An antibody Fv against a bacterial secretion sorting domain

The surface covered by this antibody Fv was a set of beta strands and adjoining loops on a bacterial protein containing a secretion system C-terminal sorting domain. It mixed aromatic and aliphatic side chains with polar and charged ones, including several lysines. All structures and binding effects described here were computed, and none has been tested by experiment.

Target sequence: MYQNYPNPFNPSTTLRYSIPKESVVKLKIYNLLGKEVASLVNNSQPAGVYKYSFDGSNLSSGIYFIYLQAGDFVQTRKMTLLK

Starting design: VH: DVQLQESGPSLVKPSQTLSLTCSVTGDSVSSGDWSWIRKFPGNRLEYMGYVYYDGSTHYNPSLKSRISITRDTSKNQYYLDLNSVTTEDTATYYCANLWKVYWGQGTLVTVSA VL: DIVLTQSPATLSVTPGNSVSLSCRASQSIDSMLHWYQQKSHESPRLLIKFATIRESGIPSRFSGSGSGTDFTLSINSVETEDFGMYFCQQLYQSPYTFGGGTKLEIK

Here is the predicted structure of the unmutated complex.
Amino acid sequence: MYQNYPNPFNPSTTLRYSIPKESVVKLKIYNLLGKEVASLVNNSQPAGVYKYSFDGSNLSSGIYFIYLQAGDFVQTRKMTLLK
Amino acid sequence: DVQLQESGPSLVKPSQTLSLTCSVTGDSVSSGDWSWIRKFPGNRLEYMGYVYYDGSTHYNPSLKSRISITRDTSKNQYYLDLNSVTTEDTATYYCANLWKVYWGQGTLVTVSA
Amino acid sequence: DIVLTQSPATLSVTPGNSVSLSCRASQSIDSMLHWYQQKSHESPRLLIKFATIRESGIPSRFSGSGSGTDFTLSINSVETEDFGMYFCQQLYQSPYTFGGGTKLEIK
């Protein structure tokens, strides 16, 4: 998973990832307290490169993190909403 | 306030299944993501796995063939089942939310003949 | 797996002095690191989340710094209640591994 761009963001950013083989994918956003604030992907995806726009208009400024699961692979990254 | 409490047997025989319950108050099991962690003698901590709010799971690959984490949303509980235990599974078991902000008090499980 | 190496293994300090605890990751983990305190017969207590963010209710004498591979927990003016074990945990990539811990003890 790539660092989101732009970062910091206001109010929108692009999330990018690649998966090398067909996998069940979960793409989620959590706030600093560990509460899920968005679920962008929760389905099977073929091998490929993906990007999704995330809109933080209704969220407070602060730190969020991006959770990506593709099968057994899990990675997270930090992103910053700066309004 | 979110509180987690582990319960289950303190002694399990080798080759049996270790089964533990985590009772959650102050949050809903169906709206959060919930994990199990264990601490071995000698202070080594191991992440075991978690269950998502939708019932799907993710496990540490080292345990994948033996571990099951499930939930009961009507009781606001989630569970650990660890199959085919050996004395090396003796540890203090903790429930915690996925990002480890809230932890249970821990329960010692001894695996002994 | 991502290995976290904590140093020193044991740190002896006189109350009132300041200390720093190190956690080093085997690869970059960005800022995805938590610090915990664990006293005997208690559950771990989250101190610092995401390398630098003090958890609510944690005294201001605790602070975290670092990113990438090198992380530090600092305790200004250690108090007697601070003695115990300190663990780091990475949340960058599963399995979410822990460091081996640093024991903070009275000198």
């Amino acid at each position: 998973m790539y660092q989101n761009y732009p970062n910091p963001f206001n109010p929108s950013t692009t999330l990018r990832y690649s998966i090398p083989k067909e996998s069940v994918v979960k793409l989620k956003i959590y706030n600093l307290l560990g509460k899920e604030v968005a679920s962008l992907v929760n389905n099977s995806q073929p091998a490929g490169v993906y990007k999704y726009s995330f809109d933080g208009s209704n969220l407070s400024s602060g730190i969020y993190f991006i959770y990506l699961q593709a099968g057994d692979f899990v990675q997270t990254r930090k992103m910053t909403l700066l309004k | 306030d979110v509180q987690l409490q582990e319960s289950g047997p303190s002694l399990v025989k080798p080759s049996q299944t270790l089964s533990l319950t985590c009772s959650v108050t102050g949050d809903s099991v169906s709206s959060g993501d919930w994990s199990w962690i264990r601490k071995f003698p000698g202070n080594r901590l191991e992440y075991m796995g978690y269950v998502y709010y939708d019932g799907s799971t993710h496990y540490n690959p080292s345990l994948k063939s033996r571990i099951s984490i499930t939930r009961d949303t009507s009781k606001n509980q989630y569970y650990l089942d660890l199959n085919s235990v050996t004395t090396e599974d003796t540890a203090t078991y903790y429930c915690a939310n996925l990002w480890k902000v809230y932890w249970g008090q821990g329960t010692l499980v001894t695996v002994s003949a | 797996d991502i290995v976290l190496t904590q140093s020193p293994a044991t740190l002896s300090v006189t109350p009132g002095n300041s200390v720093s605890l190190s956690c080093r990751a085997s690869q970059s983990i960005d800022s995805m690191l938590h610090w915990y305190q664990q006293k005997s017969h208690e559950s771990p207590r989250l101190l610092i989340k995401f390398a630098t963010i003090r958890e609510s209710g944690i005294p201001s004498r605790f602070s975290g710094s670092g990113s990438g591979t090198d992380f530090t927990l600092s305790i200004n003016s250690v108090e007697t209640e601070d003695f115990g074990m300190y663990f780091c945990q990475q949340l960058y990539q599963s399995p979410y591994t822990f460091g081996g811990g640093t024991k903070l003890e009275i000198k």

Binder residues carry the prefix H: for the heavy chain or L: for the light chain, and residues without a prefix belong to the target. Numbering runs sequentially along each chain and follows no antibody scheme. Each round was built on the best design so far and compared with it.

The first round combined H:Y52->N and H:Y53->S in CDR-H2, L:F50->I in CDR-L2 and L:S94->V in CDR-L3. H:Y52 had lain against K26, Y67 and Q69, hydrogen bonding to the latter two, and H:Y53 had rested on E36. L:F50 had covered L32 and F65, while L:S94 had touched V74 and paired with its backbone. Together the mutations gave a predicted gain in binding, and all four were kept. The smaller heavy-chain residues only grazed the target, L:I50 still met F65, and L:V94 preserved both contacts with V74. With so much direct contact given up, the contacts did not explain the gain, and no single mutation could be credited.

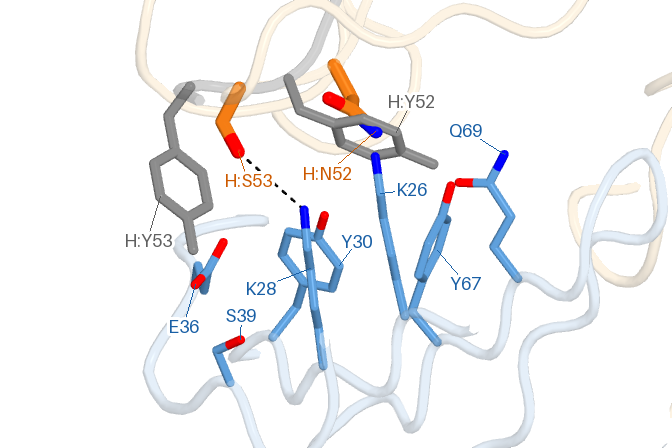
H:Y52->N and H:Y53->S, with old side chains in gray, new ones in orange, and target residues including K26, E36, Y67 and Q69 in blue. Throughout, dashed lines are the polar contacts of just the one model drawn; only those that persist from model to model count as bonds in the text.

Round two made L:Y96->F in CDR-L3, where the tyrosine had just brushed Y67 and V74. The result was a predicted gain, and the mutation was carried forward. The phenylalanine made only faint contact with V74, but elsewhere H:D33 regained a hydrogen bond to Y30 and H:D27 formed a salt bridge with K35, while a few other contacts lapsed. A poorly satisfied hydroxyl is costly to bury, so removing it while retaining the ring may have helped.

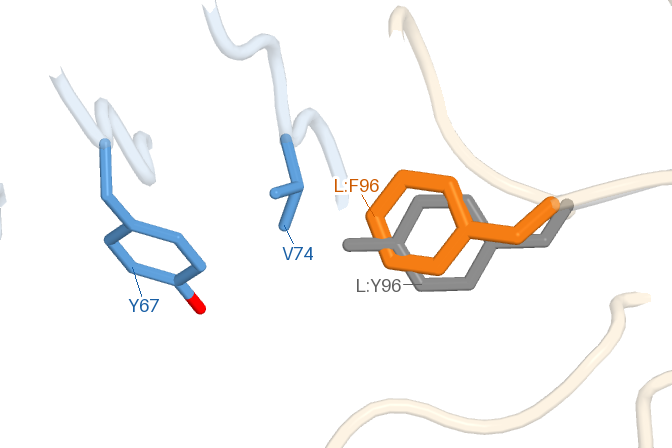
L:Y96->F beside target residues Y67 and V74.

In round three, L:V94->R replaced the valine that sat against V74 and paired with its backbone. A large predicted loss followed, and valine stayed. The arginine kept those contacts and also reached D72, hydrogen bonding to its backbone, while H:H58 lost its own contacts with D72. The long, charged side chain may have crowded that histidine in a space better suited to a compact residue.

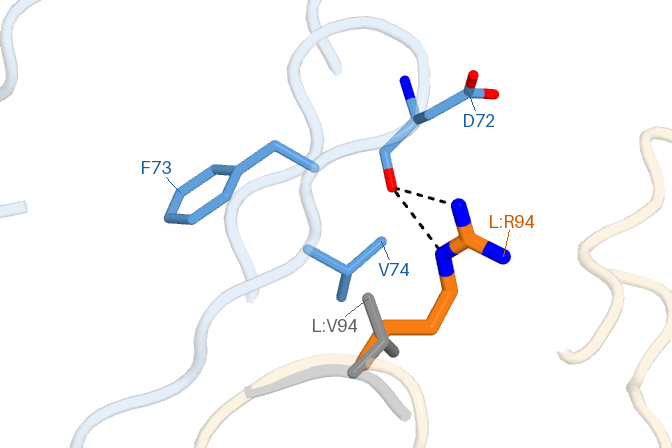
L:V94->R with target residues D72, F73 and V74.

Round four tested L:Y92->H in CDR-L3. The tyrosine had lain against Q75 and R77, hydrogen bonded to Q75 and paired with the backbone of T76. Histidine brought a predicted gain and was adopted. It retained all of those contacts and added a hydrogen bond to the T76 backbone, and L:D30 gained one to the backbone of K78. The smaller, more polar ring probably fitted the strand's exposed polar groups more closely.

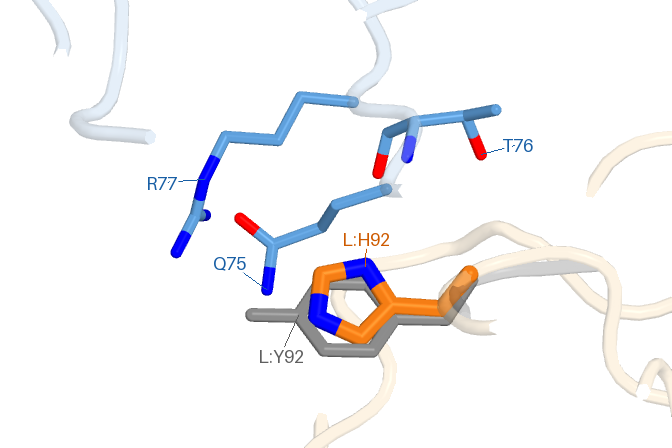
L:Y92->H alongside target residues Q75, T76 and R77.

Round five introduced H:D33->I in CDR-H1, where the aspartate had both touched Y30 and hydrogen bonded to it. This produced a predicted loss and was set aside. The isoleucine lay against Y30 and Y67 but could not supply the hydrogen bond, and H:W99 lost contact with Y67. Although H:N52 picked up a bond to Y30, the new nonpolar contact may simply have displaced a better one made by the tryptophan.

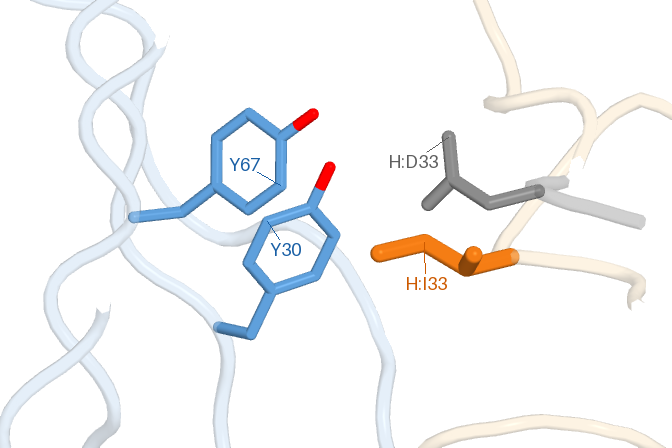
H:D33->I near target residues Y30 and Y67.

The mutation in round six, H:D54->L, changed a CDR-H2 aspartate that formed a salt bridge with K26. The predicted loss was large, so the aspartate remained. Leucine still touched K26 but offered nothing to its charge, and new polar contacts nearby, including a salt bridge from H:D33 to K28, did not compensate. K26 appeared to need an acidic partner of its own.

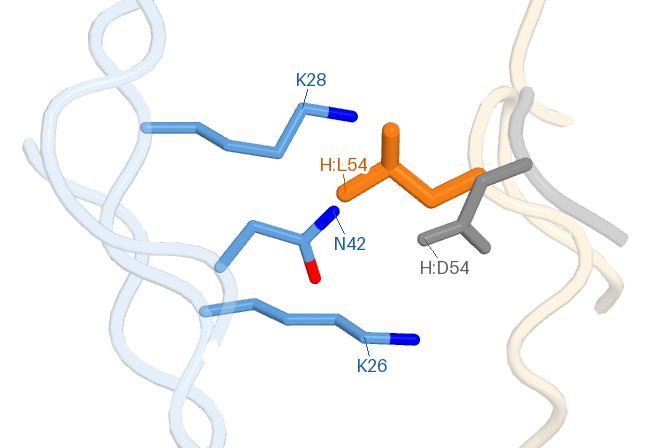
H:D54->L with target residues K26, K28 and N42.

Round seven joined H:S53->Y to three CDR-L3 mutations, L:L91->I, L:H92->Y and L:Q93->S. H:S53 had skimmed K28 and E36, and the backbone of L:L91 had hydrogen bonded to T76. L:H92 had engaged Q75, T76 and R77, while L:Q93 had rested on F73 and bonded to Q75. The set was discarded after a large predicted loss. H:Y53 gained contacts with K28 and E36, and L:I91 reached F65, but L:Y92 lacked the extra bond to T76 and L:S93 gave up both of the glutamine's contacts. A looser hold on this strand was a plausible cause, though the four effects could not be separated.

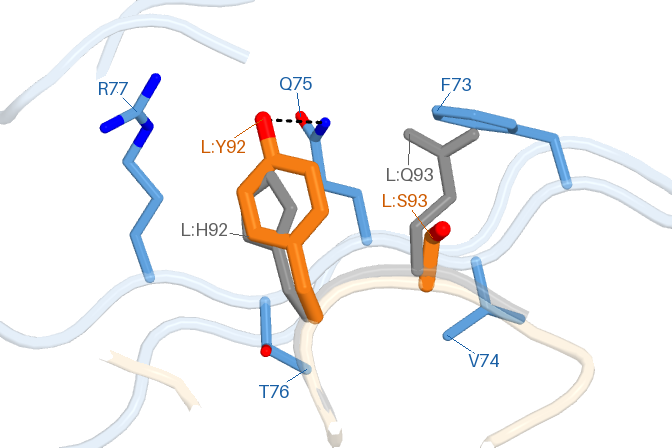
L:H92->Y and L:Q93->S along the target strand from F73 to R77.

Round eight made the single mutation L:L91->T, at a leucine whose only steady target contact was its backbone hydrogen bond to T76. Here too the predicted loss was large, and leucine was retained. The backbone bond survived, yet H:W99 came away from Y67 and L:D30 lost its bond to K78. The leucine side chain may have supported neighboring loops in a way that a shorter, more polar residue could not.

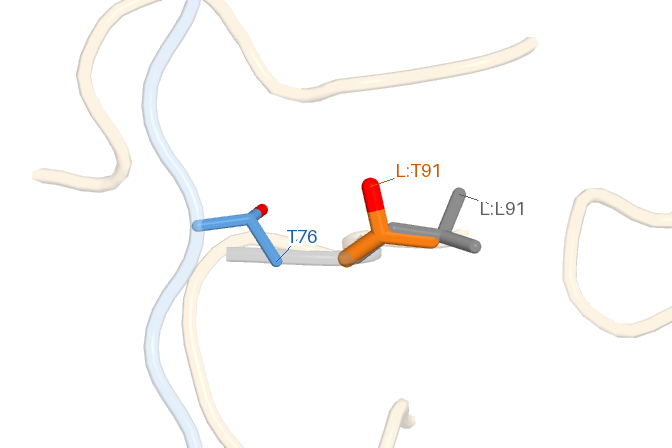
L:L91->T next to target residue T76.

In round nine, L:I53->N altered a CDR-L2 isoleucine that lay against the target's L32 and I63. With a predicted gain, this variant became the best design so far. The asparagine kept only the L32 contact, but L:I50 now reached I63 and the framework residue L:K49 settled against L32. A polar residue at this position may have let its neighbors fit the hydrophobic patch better.

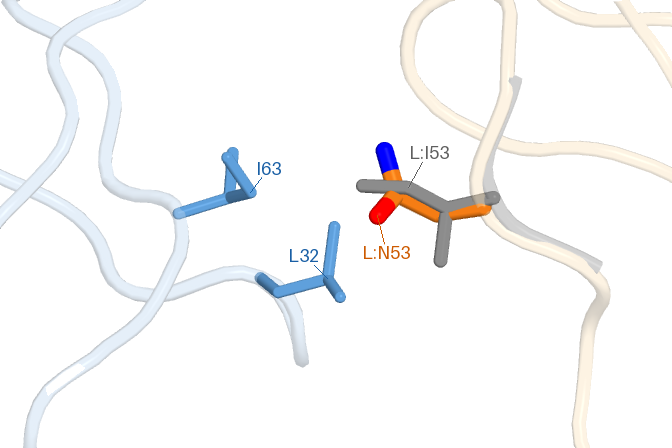
L:I53->N with target residues L32 and I63.

Round ten tried L:F96->I, at the ring that only just reached V74. It led to a large predicted loss and was dropped. The isoleucine had no steady contact with the target, H:W99 lost Y30 and G34, and L:D30 no longer lay against R77. Since phenylalanine had also outperformed tyrosine, a nonpolar aromatic ring here probably served to shape the binding surface from within.

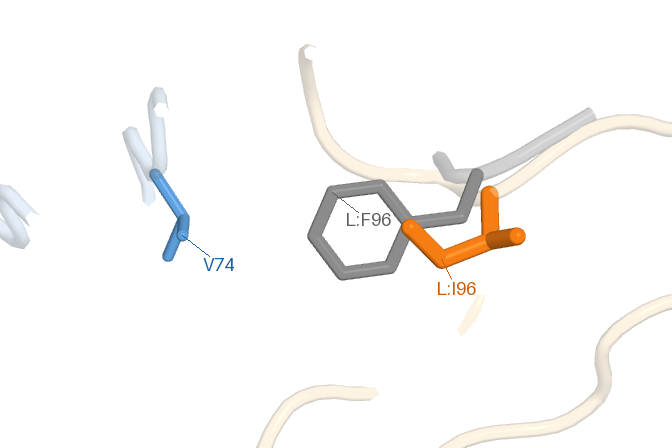
L:F96->I near target residue V74.

In round eleven, H:S56->A removed a CDR-H2 hydroxyl that hydrogen bonded to K26. Predicted binding was essentially unchanged, and serine was left in place. The alanine scarcely reached K26. That hydrogen bond had come and gone in earlier rounds and probably added little while H:D54 paired with the same lysine.

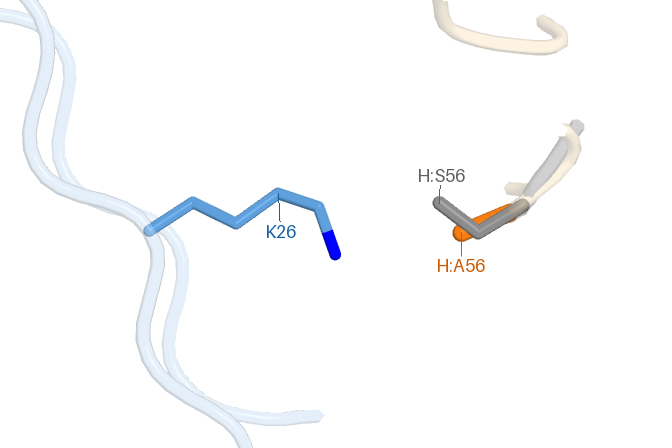
H:S56->A beside target residue K26.

Round twelve made L:S31->I in CDR-L1, where the serine rested against K78. The models returned a large predicted loss, and the mutation was not kept. Isoleucine still touched K78, but the adjacent L:D30 lost both its packing against R77 and its bond to the K78 backbone. The bulkier, branched side chain may have nudged the loop away from the strand.

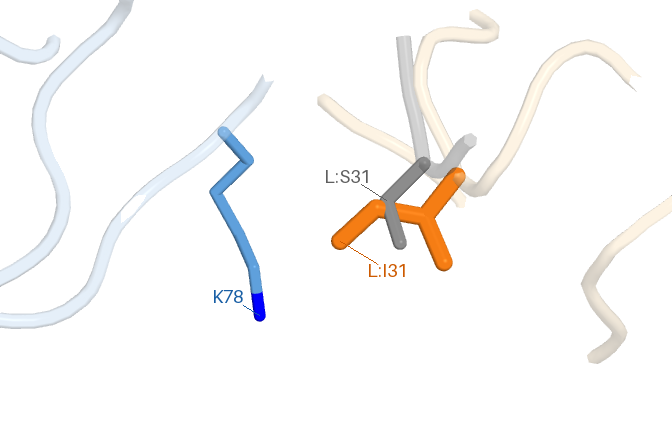
L:S31->I beside target residue K78.

Round thirteen tested H:W99->S in CDR-H3. The tryptophan had spanned Y30, G34, F65, Y67 and T76. Its replacement caused a large predicted loss and was rejected. The variant could not be placed on the target reliably, so no new contacts could be assigned. Serine presumably left bare the aromatic patch that the broad indole ring had covered.

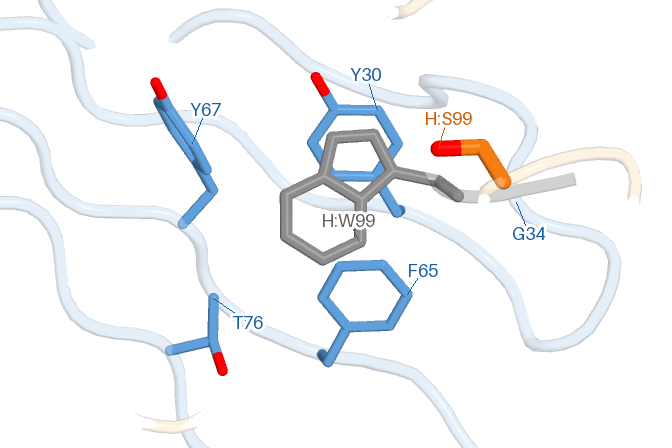
H:W99->S, laid onto the earlier design's pose, with target residues Y30, G34, F65, Y67 and T76.

Round fourteen combined H:N52->F, H:H58->S, L:N53->I and L:V94->S. In CDR-H2, H:N52 had grazed K26 and Q69, and H:H58 had grazed D72 and V74. L:N53 had touched the target's L32, and L:V94 had touched and paired with V74. The outcome was a large predicted loss, and none of the four was retained. H:F52 lay against K26 and Y67, H:S58 made little contact, L:I53 regained I63, and L:S94 added a bond to the V74 backbone. Elsewhere, L:D30 lost contacts with R77 and K78, and H:D33 came close to the like charge of E36. Reversing round nine probably contributed, but the share of each mutation was unknown.

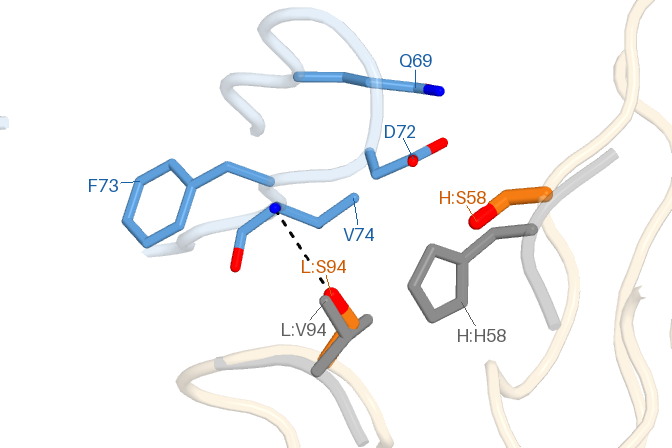
L:V94->S and H:H58->S with target residues Q69, D72, F73 and V74.

Round fifteen made L:L91->N, at the leucine whose backbone bonded to T76. A large predicted loss left leucine in place. The asparagine kept the backbone bond, but as with threonine, H:W99 lost Y67 and L:D30 lost its bond to K78. The repeated pattern suggested that leucine's shape and nonpolar bulk held other contact residues in position.

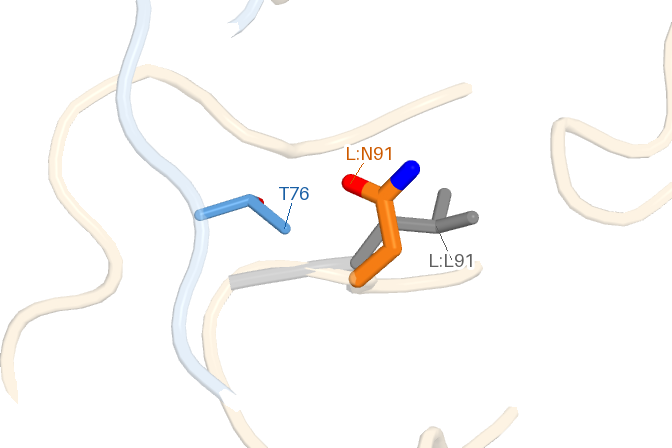
L:L91->N next to target residue T76.

Round sixteen applied L:S31->T to the serine lying against K78. It gave a predicted loss, milder than that with isoleucine, and serine stayed. The threonine hardly reached K78, and L:D30 again lost its packing on R77 and its bond to K78. Because threonine retains a hydroxyl, the likelier problem in both variants was added bulk branching close to the backbone.

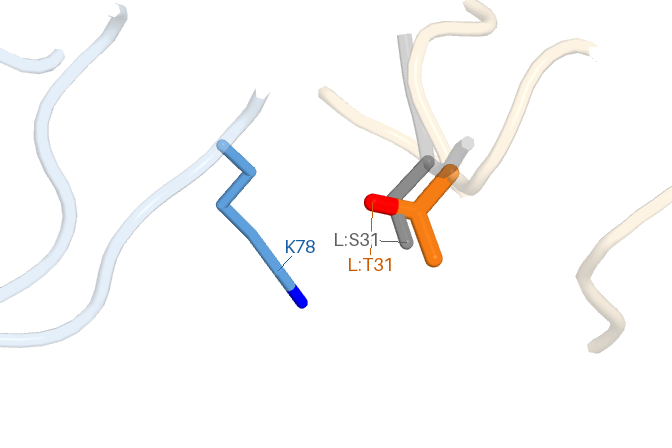
L:S31->T beside target residue K78.

The best design overall was the one from round nine, which showed a large predicted gain over the start and a confidently modeled interface. It carried H:Y52->N, H:Y53->S, L:F50->I, L:I53->N, L:Y92->H, L:S94->V and L:Y96->F.

Final design: VH: DVQLQESGPSLVKPSQTLSLTCSVTGDSVSSGDWSWIRKFPGNRLEYMGYVNSDGSTHYNPSLKSRISITRDTSKNQYYLDLNSVTTEDTATYYCANLWKVYWGQGTLVTVSA VL: DIVLTQSPATLSVTPGNSVSLSCRASQSIDSMLHWYQQKSHESPRLLIKIATNRESGIPSRFSGSGSGTDFTLSINSVETEDFGMYFCQQLHQVPFTFGGGTKLEIK

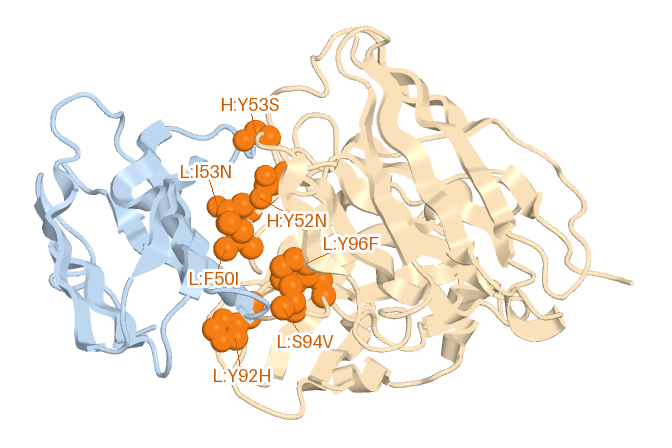
The whole final complex, with the target in pale blue, the binder in pale orange and side chains that differ from the start as orange spheres.

Against this target, the predictions favored an interface carried by three features. H:W99 laid a large aromatic ring over Y30, F65 and Y67. Acidic residues met polar partners nearby, with H:D54 paired to K26 and H:D33 hydrogen bonded to Y30. CDR-L3 paired with the backbone of V74 and T76, doing best with histidine at L:92, in a design that also had glutamine at L:93 and a compact valine at L:94.

Around these features, the predictions favored residues that appeared to position their neighbors: leucine at L:91, phenylalanine at L:96, a small serine at L:31 that left L:D30 against R77 and K78, and asparagine at L:53 beside the hydrophobic patch covered by L:I50. The hydroxyl at H:56 was dispensable. They disfavored a small residue at H:99, hydrophobic replacements for the two heavy-chain aspartates, arginine at L:94, branched residues at L:31, short polar residues at L:91 and loss of the ring at L:96. Extra contacts at a mutated position were a poor guide to predicted binding when neighboring residues lost theirs.